# A nanobody against single-stranded DNA-binding protein

The target is single-stranded DNA-binding protein from Actinoplanes: MHQHILSGRLGRQPQLRFTNTSGAAVCNLALAHDRWIRDANDQWEKVGTQWYDVTVWGELAERCSEYAKGTKVIVNLRDDLKPRTFRRGDGTVGVALEVTANTVEAMQERQPKDDDAATEPPIDAYEPQEHELASAA

The starting nanobody binder, numbered sequentially along its chain: QVQLVESGGGLVQAGGSLRLSCAASGSIFSLLTMGWYRQAPGKQRDFLAVITNLGRTYYADSVKGRFTISRDNAKNTAYLQMNSLKVEDTAVYYCAARESGELDFGYWGQGTQVTVSS

This is the structural model for those sequences.
Amino acid sequence: MHQHILSGRLGRQPQLRFTNTSGAAVCNLALAHDRWIRDANDQWEKVGTQWYDVTVWGELAERCSEYAKGTKVIVNLRDDLKPRTFRRGDGTVGVALEVTANTVEAMQERQPKDDDAATEPPIDAYEPQEHELASAA
Amino acid sequence: QVQLVESGGGLVQAGGSLRLSCAASGSIFSLLTMGWYRQAPGKQRDFLAVITNLGRTYYADSVKGRFTISRDNAKNTAYLQMNSLKVEDTAVYYCAARESGELDFGYWGQGTQVTVSS
């Protein structure tokens, strides 16, 4: 069994849904995981964002639907991670990572750095965005 | 064993209102999540609304703004207030319940008919 634990920010308000057949609660989280490096001037530079389409079920889905866009979370993912390719409007290929989470916990927001971990989500060219509100939880 | 009994169904004119009740017995009601579903003839069952044991509510887009789910824990009863009814709302309405921690609704009422005439 693999254990994948990562942190990220929600790119949109999660929406709770209920299945028509069994009434199971389900919620999809658009999770942005940013990668940072130090540049030649010893300053932090964001080099990319990996998006995860995280599915949660049951009571976890109900709790996650309370989170706001921009909430930073730690997720424990199942080993069902599955890439899905798609074609962007400019013809390039994107990858969305689909996965189910076992747990999701909100993190308390720490003071942003100069470059602000809460930067505005992307303006165009991809599905979910990396808009970051420099806000509390 | 939780038992659910719906009431308040009937015939109503389009544009009218109706309140359904779901009386629950056989469990601690304040720990249940309560939901409402409906099924029109020849169609699959549709989710309408849910109210959790802590009182949070969620609605299907098709009824948002027109239907309101509520609960009265002292009376062991959940309610569905249906306003601005349309002919398309004609269906058998089911109350459902699940215990905390369960994924699916495990308890269902027998249903009450709602008929909306033009």

All structures and binding outcomes here are computed predictions, not measurements.

## CDR3 and the CDR2 loop

What does glutamate in place of the binder's Phe105, in CDR3, do?

Result: Predicted affinity falls. Phe105 rests against the target's Gly23 and shares a backbone hydrogen bond with its Ser22. The variant cannot be placed reliably, perhaps because a charge suits this spot less than a nonpolar group. The starting design remains the incumbent, the best so far.

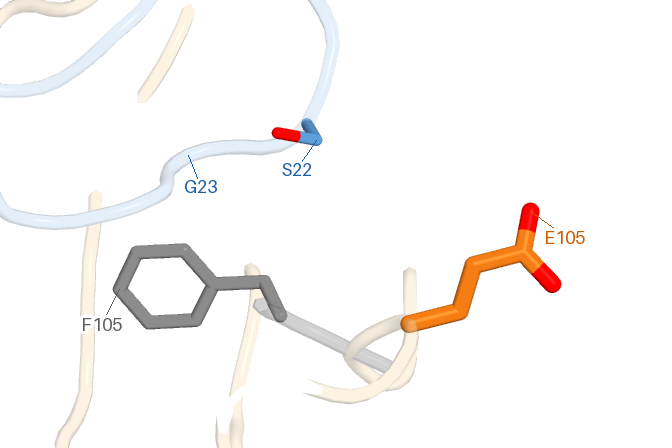
Glutamate in place of Phe105, with the old side chain gray, the new one orange and target Ser22 and Gly23 blue. Only one of the repeated predictions is pictured each time, with dashes for its possible hydrogen bonds; the text follows the consensus of the predictions, so the two can differ.

What about lysine in place of Leu54 in CDR2, with arginine in place of Ser100 in CDR3?

Result: The modelled interaction gets stronger, and both mutations carry forward. The contacts do not explain why. Position 54 has no consistent partner before or after, position 100 only grazes target Glu59, and the binder's Asp104 even loses its hydrogen bond to target Ser22.

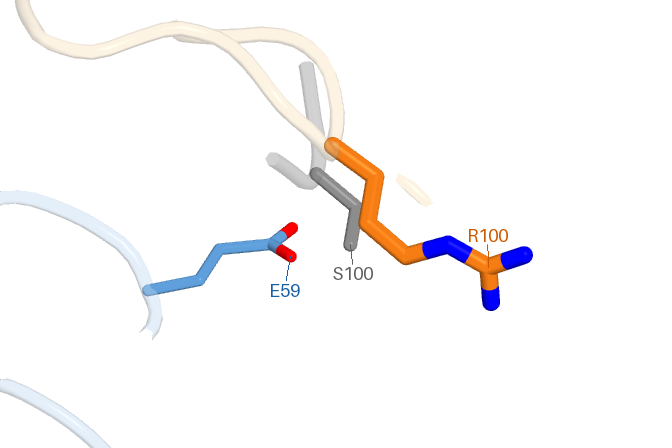
Arginine in place of Ser100, with target Glu59.

How does the incumbent take tryptophan in place of Phe105?

Result: Predicted affinity falls, and the mutation is dropped. The variant's position on the target is uncertain. Tryptophan is aromatic too, but its larger ring system may not fit beside target Ser22 and Gly23.

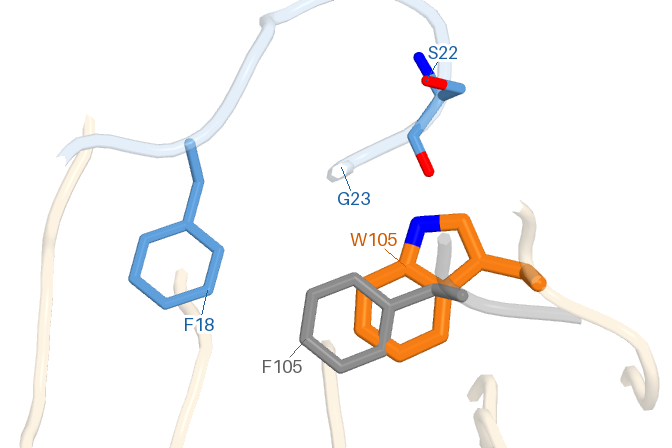
Tryptophan in place of Phe105, with target Phe18, Ser22 and Gly23.

## Positions 58, 104 and their neighbors

What follows from isoleucine in place of Thr57 and asparagine in place of Tyr58, both in CDR2, plus glutamine in place of Asp104 in CDR3?

Result: The modelled interaction weakens, so the incumbent stays. In the incumbent, Thr57 has no regular partner, Tyr58 lies against target Leu16 and Phe18 and hydrogen-bonds to Ser65, and Asp104 touches target Ser22 and Ala24. The variant has no dependable pose, and no single mutation can be blamed.

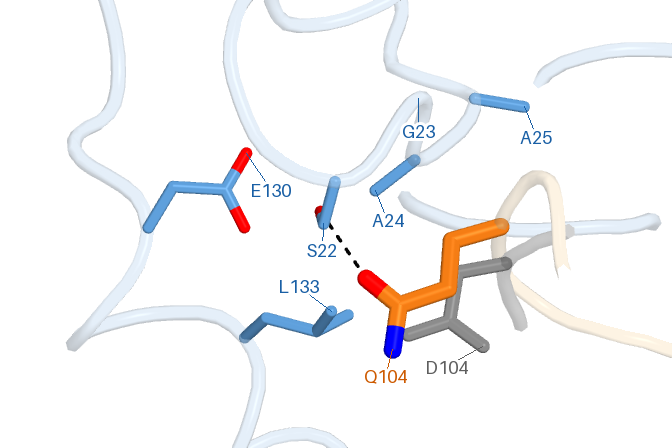
Glutamine in place of Asp104, with target Ser22, Gly23, Ala24 and Ala25.

Suppose asparagine in place of Tyr58 comes with valine in place of Phe105?

Result: Predicted affinity falls sharply, and the pair is rejected. The model finds no convincing placement. Removing rings that meet target Leu16, Phe18 and Gly23 may cost more contact than this particular design can spare.

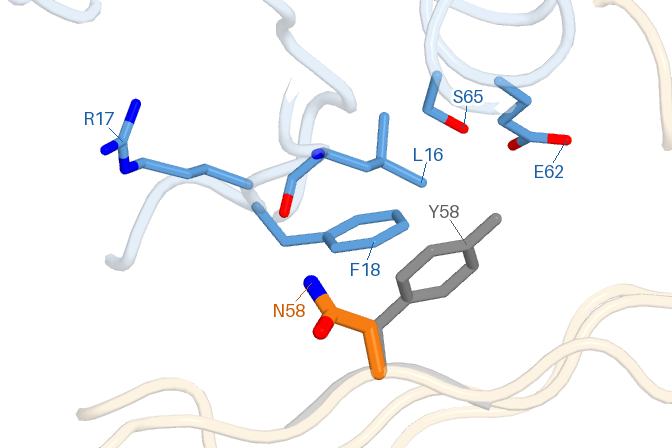
Asparagine in place of Tyr58, with target Leu16, Phe18 and Ser65.

What happens within CDR3 with lysine in place of Arg98, glutamine in place of Asp104 and valine in place of Phe105?

Result: Predicted affinity rises, and this becomes the incumbent. Lys98 keeps arginine's salt bridge to target Glu62, adds another to Glu59, and lies against Phe18 and Ala25. Gln104 keeps aspartate's contacts. Val105 reaches target Phe18 as well as Gly23, and its backbone hydrogen bond moves from Ser22 to Gly23.

The binder's Thr33 and Tyr37 also close in on target Phe18, while its Tyr58 leaves that ring and its Arg56 loses a salt bridge to target Glu66. Slimmer side chains may let the binder settle differently around Phe18, but the credit belongs to the mutations as a group.

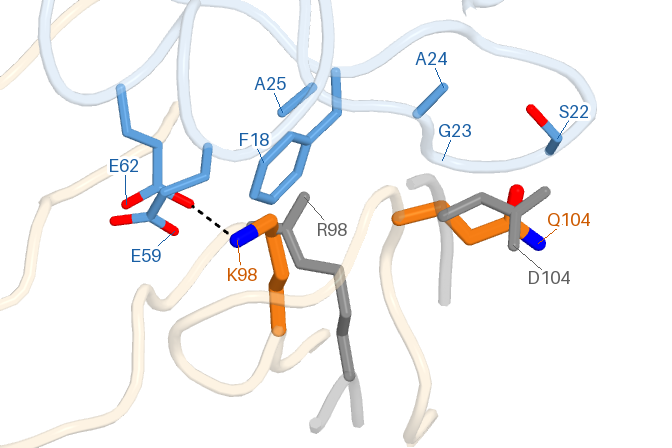
Lysine in place of Arg98 and glutamine in place of Asp104, with target Phe18, Ala24, Ala25, Glu59 and Glu62.

## Along CDR2

What does tryptophan in place of Tyr58 do?

Result: The modelled interaction gets much weaker, and the incumbent holds. Tyr58 now sits against target Gln15, Leu16 and Ser65, hydrogen-bonding to the serine's side chain and backbone. Tryptophan lacks the hydroxyl and needs more room. Crowding is a plausible cause, though the variant's pose is too uncertain to show it.

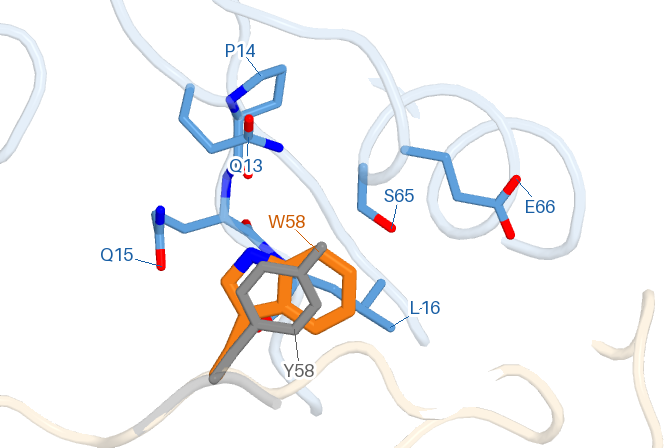
Tryptophan in place of Tyr58, with target Gln15, Leu16 and Ser65.

How about serine in place of Arg56, glutamine in place of Tyr58 and, in CDR3, aspartate in place of Glu102?

Result: Predicted affinity falls, and none is kept. Ser56 loses arginine's faint contact with target Gln13 and Ser65. Gln58 still touches target Gln15 and Leu16 but gives up the Ser65 hydrogen bonds without replacing them. Position 102 stays marginal, so the CDR2 mutations are the likelier cause.

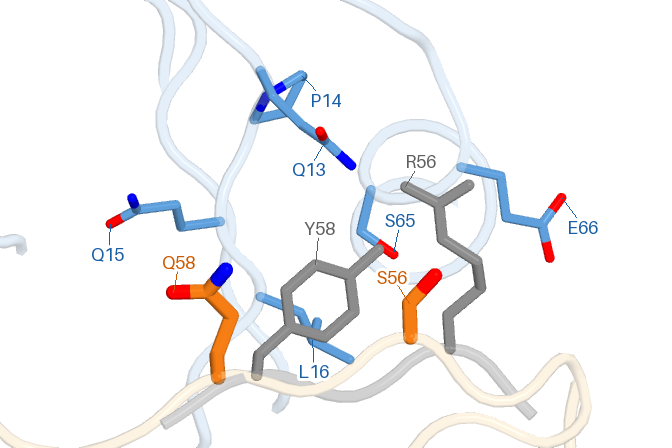
Serine in place of Arg56 and glutamine in place of Tyr58, with target Gln13, Gln15, Leu16 and Ser65.

What does asparagine in place of Tyr58 do by itself?

Result: The modelled interaction strengthens, giving a new incumbent. Asn58 also gives up target Ser65 and keeps Gln15 and Leu16, but it adds a hydrogen bond to Leu16's backbone. Its short amide seems to reach a partner that the longer glutamine missed.

The Asn58 and Val105 pair fared very badly earlier. This design differs from that one only by Lys98 and Gln104, so a mutation's predicted value depends on its company.

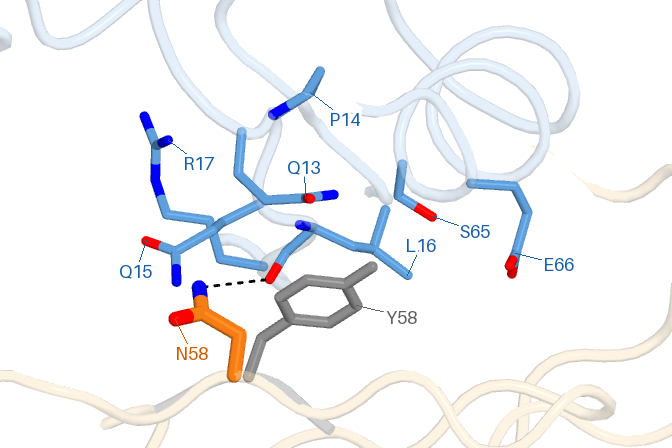
Asparagine in place of Tyr58, with target Gln15, Leu16 and Ser65.

And threonine in place of Lys54?

Result: Predicted affinity is about unchanged, so Lys54 stays. Lysine now leans on target Glu66, and threonine keeps that contact while adding a hydrogen bond. The position evidently does not require a positive charge, and an extra hydrogen bond need not pay.

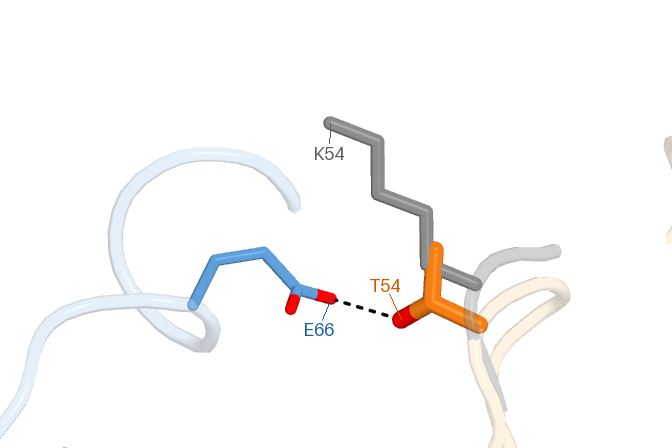
Threonine in place of Lys54, with target Glu66.

What comes of lysine in place of Arg56, tyrosine in place of Asn58 and, in CDR3, phenylalanine in place of Val105?

Result: There is a large fall in predicted affinity, and the incumbent stands. No trustworthy pose emerges. The mutations disturb Arg56, which now hydrogen-bonds to target Gln13, along with the residues holding the target backbone at Leu16 and Gly23. The original rings may no longer fit the rearranged interface, but their effects cannot be separated from lysine's.

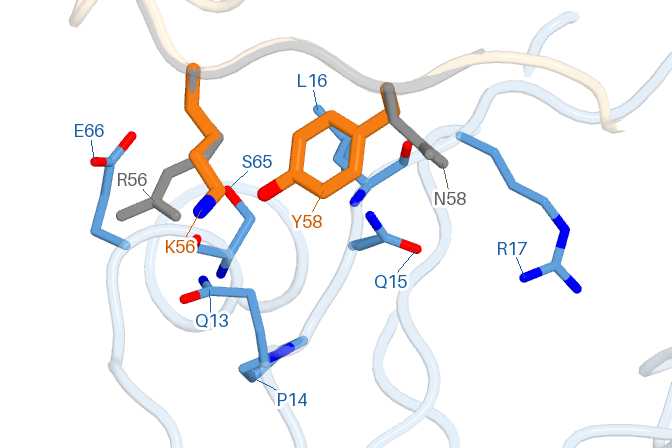
Lysine in place of Arg56 and tyrosine in place of Asn58, with target Gln13, Gln15 and Leu16.

## Across the three loops

What about serine in place of Gly35 in CDR1, tyrosine in place of Arg56 in CDR2 and alanine in place of Gly101 in CDR3?

Result: The modelled interaction holds roughly level, and none is adopted. Ser35 meets target Phe18 more fully than glycine did. Tyr56 trades the Gln13 hydrogen bond for contact with target Glu66, which also gains a salt bridge from the binder's Arg100. Position 101 only brushes target Glu59 either way. Gains and losses may cancel.

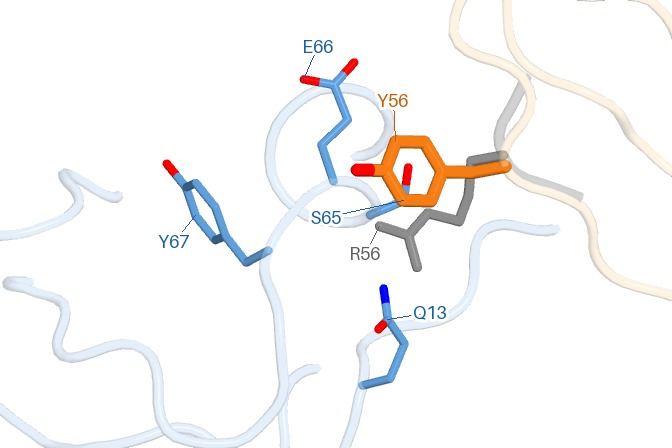
Tyrosine in place of Arg56, with target Gln13 and Glu66.

How does the binder respond to lysine in place of Met34 in CDR1, with aspartate in place of Glu102?

Result: Predicted affinity hardly moves, and the incumbent is retained. Before and after, position 34 only skims target Phe18, and position 102 skims Gly58 and Glu59. Such peripheral side chains probably contribute little.

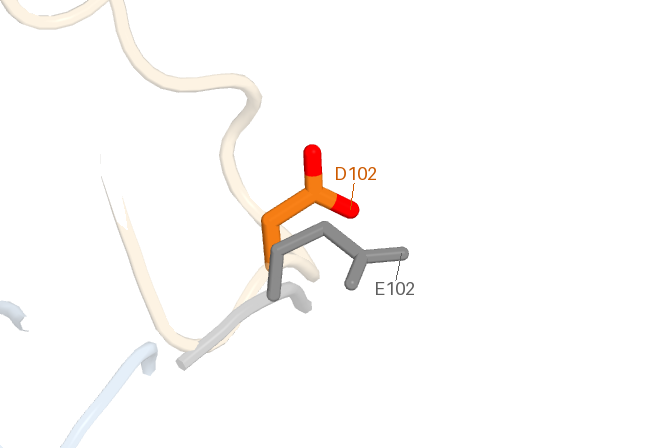
Aspartate in place of Glu102, with no target residue close enough to be drawn.

What do isoleucine in place of Val50 and asparagine in place of Arg56 do in CDR2?

Result: The modelled interaction gets weaker, and both are discarded. Ile50 adds target Arg17 to valine's contacts with Leu16 and Phe18. Asn56 loses the hydrogen bond to target Gln13 and scarcely reaches Ser65. Either the lost bond or crowding by isoleucine could be responsible.

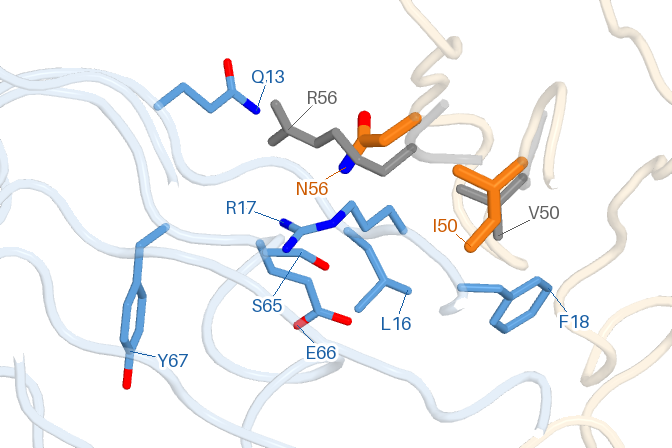
Isoleucine in place of Val50 and asparagine in place of Arg56, with target Gln13, Leu16, Arg17, Phe18 and Ser65.

What happens with tryptophan in place of Asn58, glutamate in place of Lys98 and methionine in place of Glu102?

Result: Predicted affinity drops steeply, and the incumbent remains. The variant cannot be positioned with confidence. Glu98 would probably repel target Glu62, lysine's salt-bridge partner, and tryptophan has already fared badly at 58. Either could suffice, while position 102 had little contact to lose.

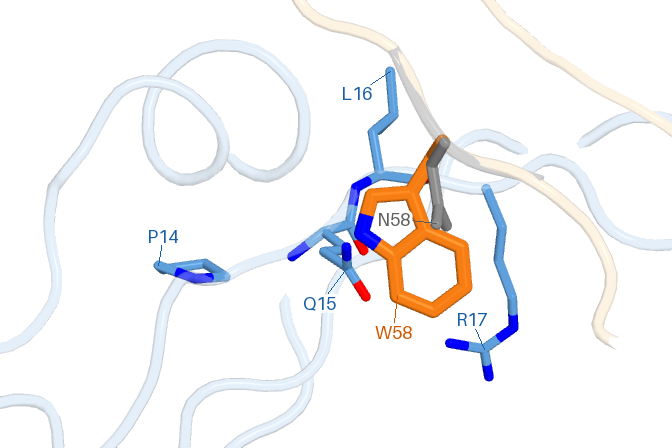
Tryptophan in place of Asn58, with target Gln15, Leu16 and Arg17.

## The whole interface

The best design carries Lys54, Asn58, Lys98, Arg100, Gln104 and Val105. Its pose is confidently modelled, and its predicted binding is far stronger than the starting design's.

Its sequence: QVQLVESGGGLVQAGGSLRLSCAASGSIFSLLTMGWYRQAPGKQRDFLAVITNKGRTNYADSVKGRFTISRDNAKNTAYLQMNSLKVEDTAVYYCAAKERGELQVGYWGQGTQVTVSS

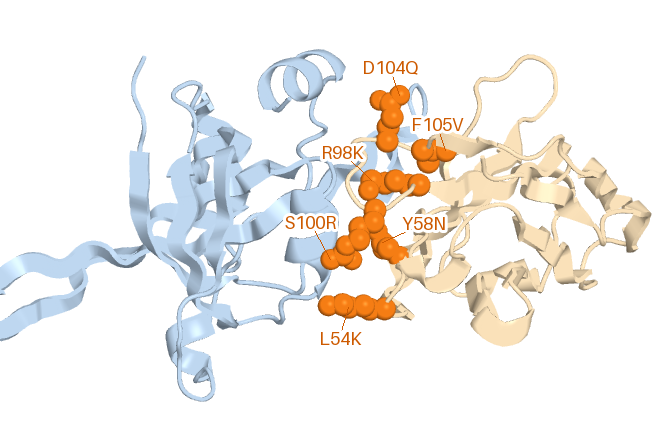
The final complex, with the target pale blue, the binder pale orange and side chains that differ from the start as orange spheres.

The predictions favor a binder that surrounds target Phe18, here with Thr33, Tyr37, Phe47, Val50, Lys98 and Val105. They also favor hydrogen bonds to the target's backbone: framework Tyr37 and Arg45 hold Thr19 and Thr21, Asn58 holds Leu16, and the backbones of Val105 and Leu103 pair with Gly23 and Ala25.

The preferred side chains are a short amide at binder position 58, lysine at 98 facing target Glu62, and compact, nonpolar valine at 105, the latter two having arrived together with Gln104. Position 56 may need reach, since arginine and tyrosine were tolerated while variants with short residues there lost ground. Positions 34, 54 and 102 appear more forgiving.

The predictions argue against tryptophan at 58 or 105, glutamate at 105 and, less directly, a negative charge at 98. They also favor retesting a rejected mutation once the surrounding interface has changed.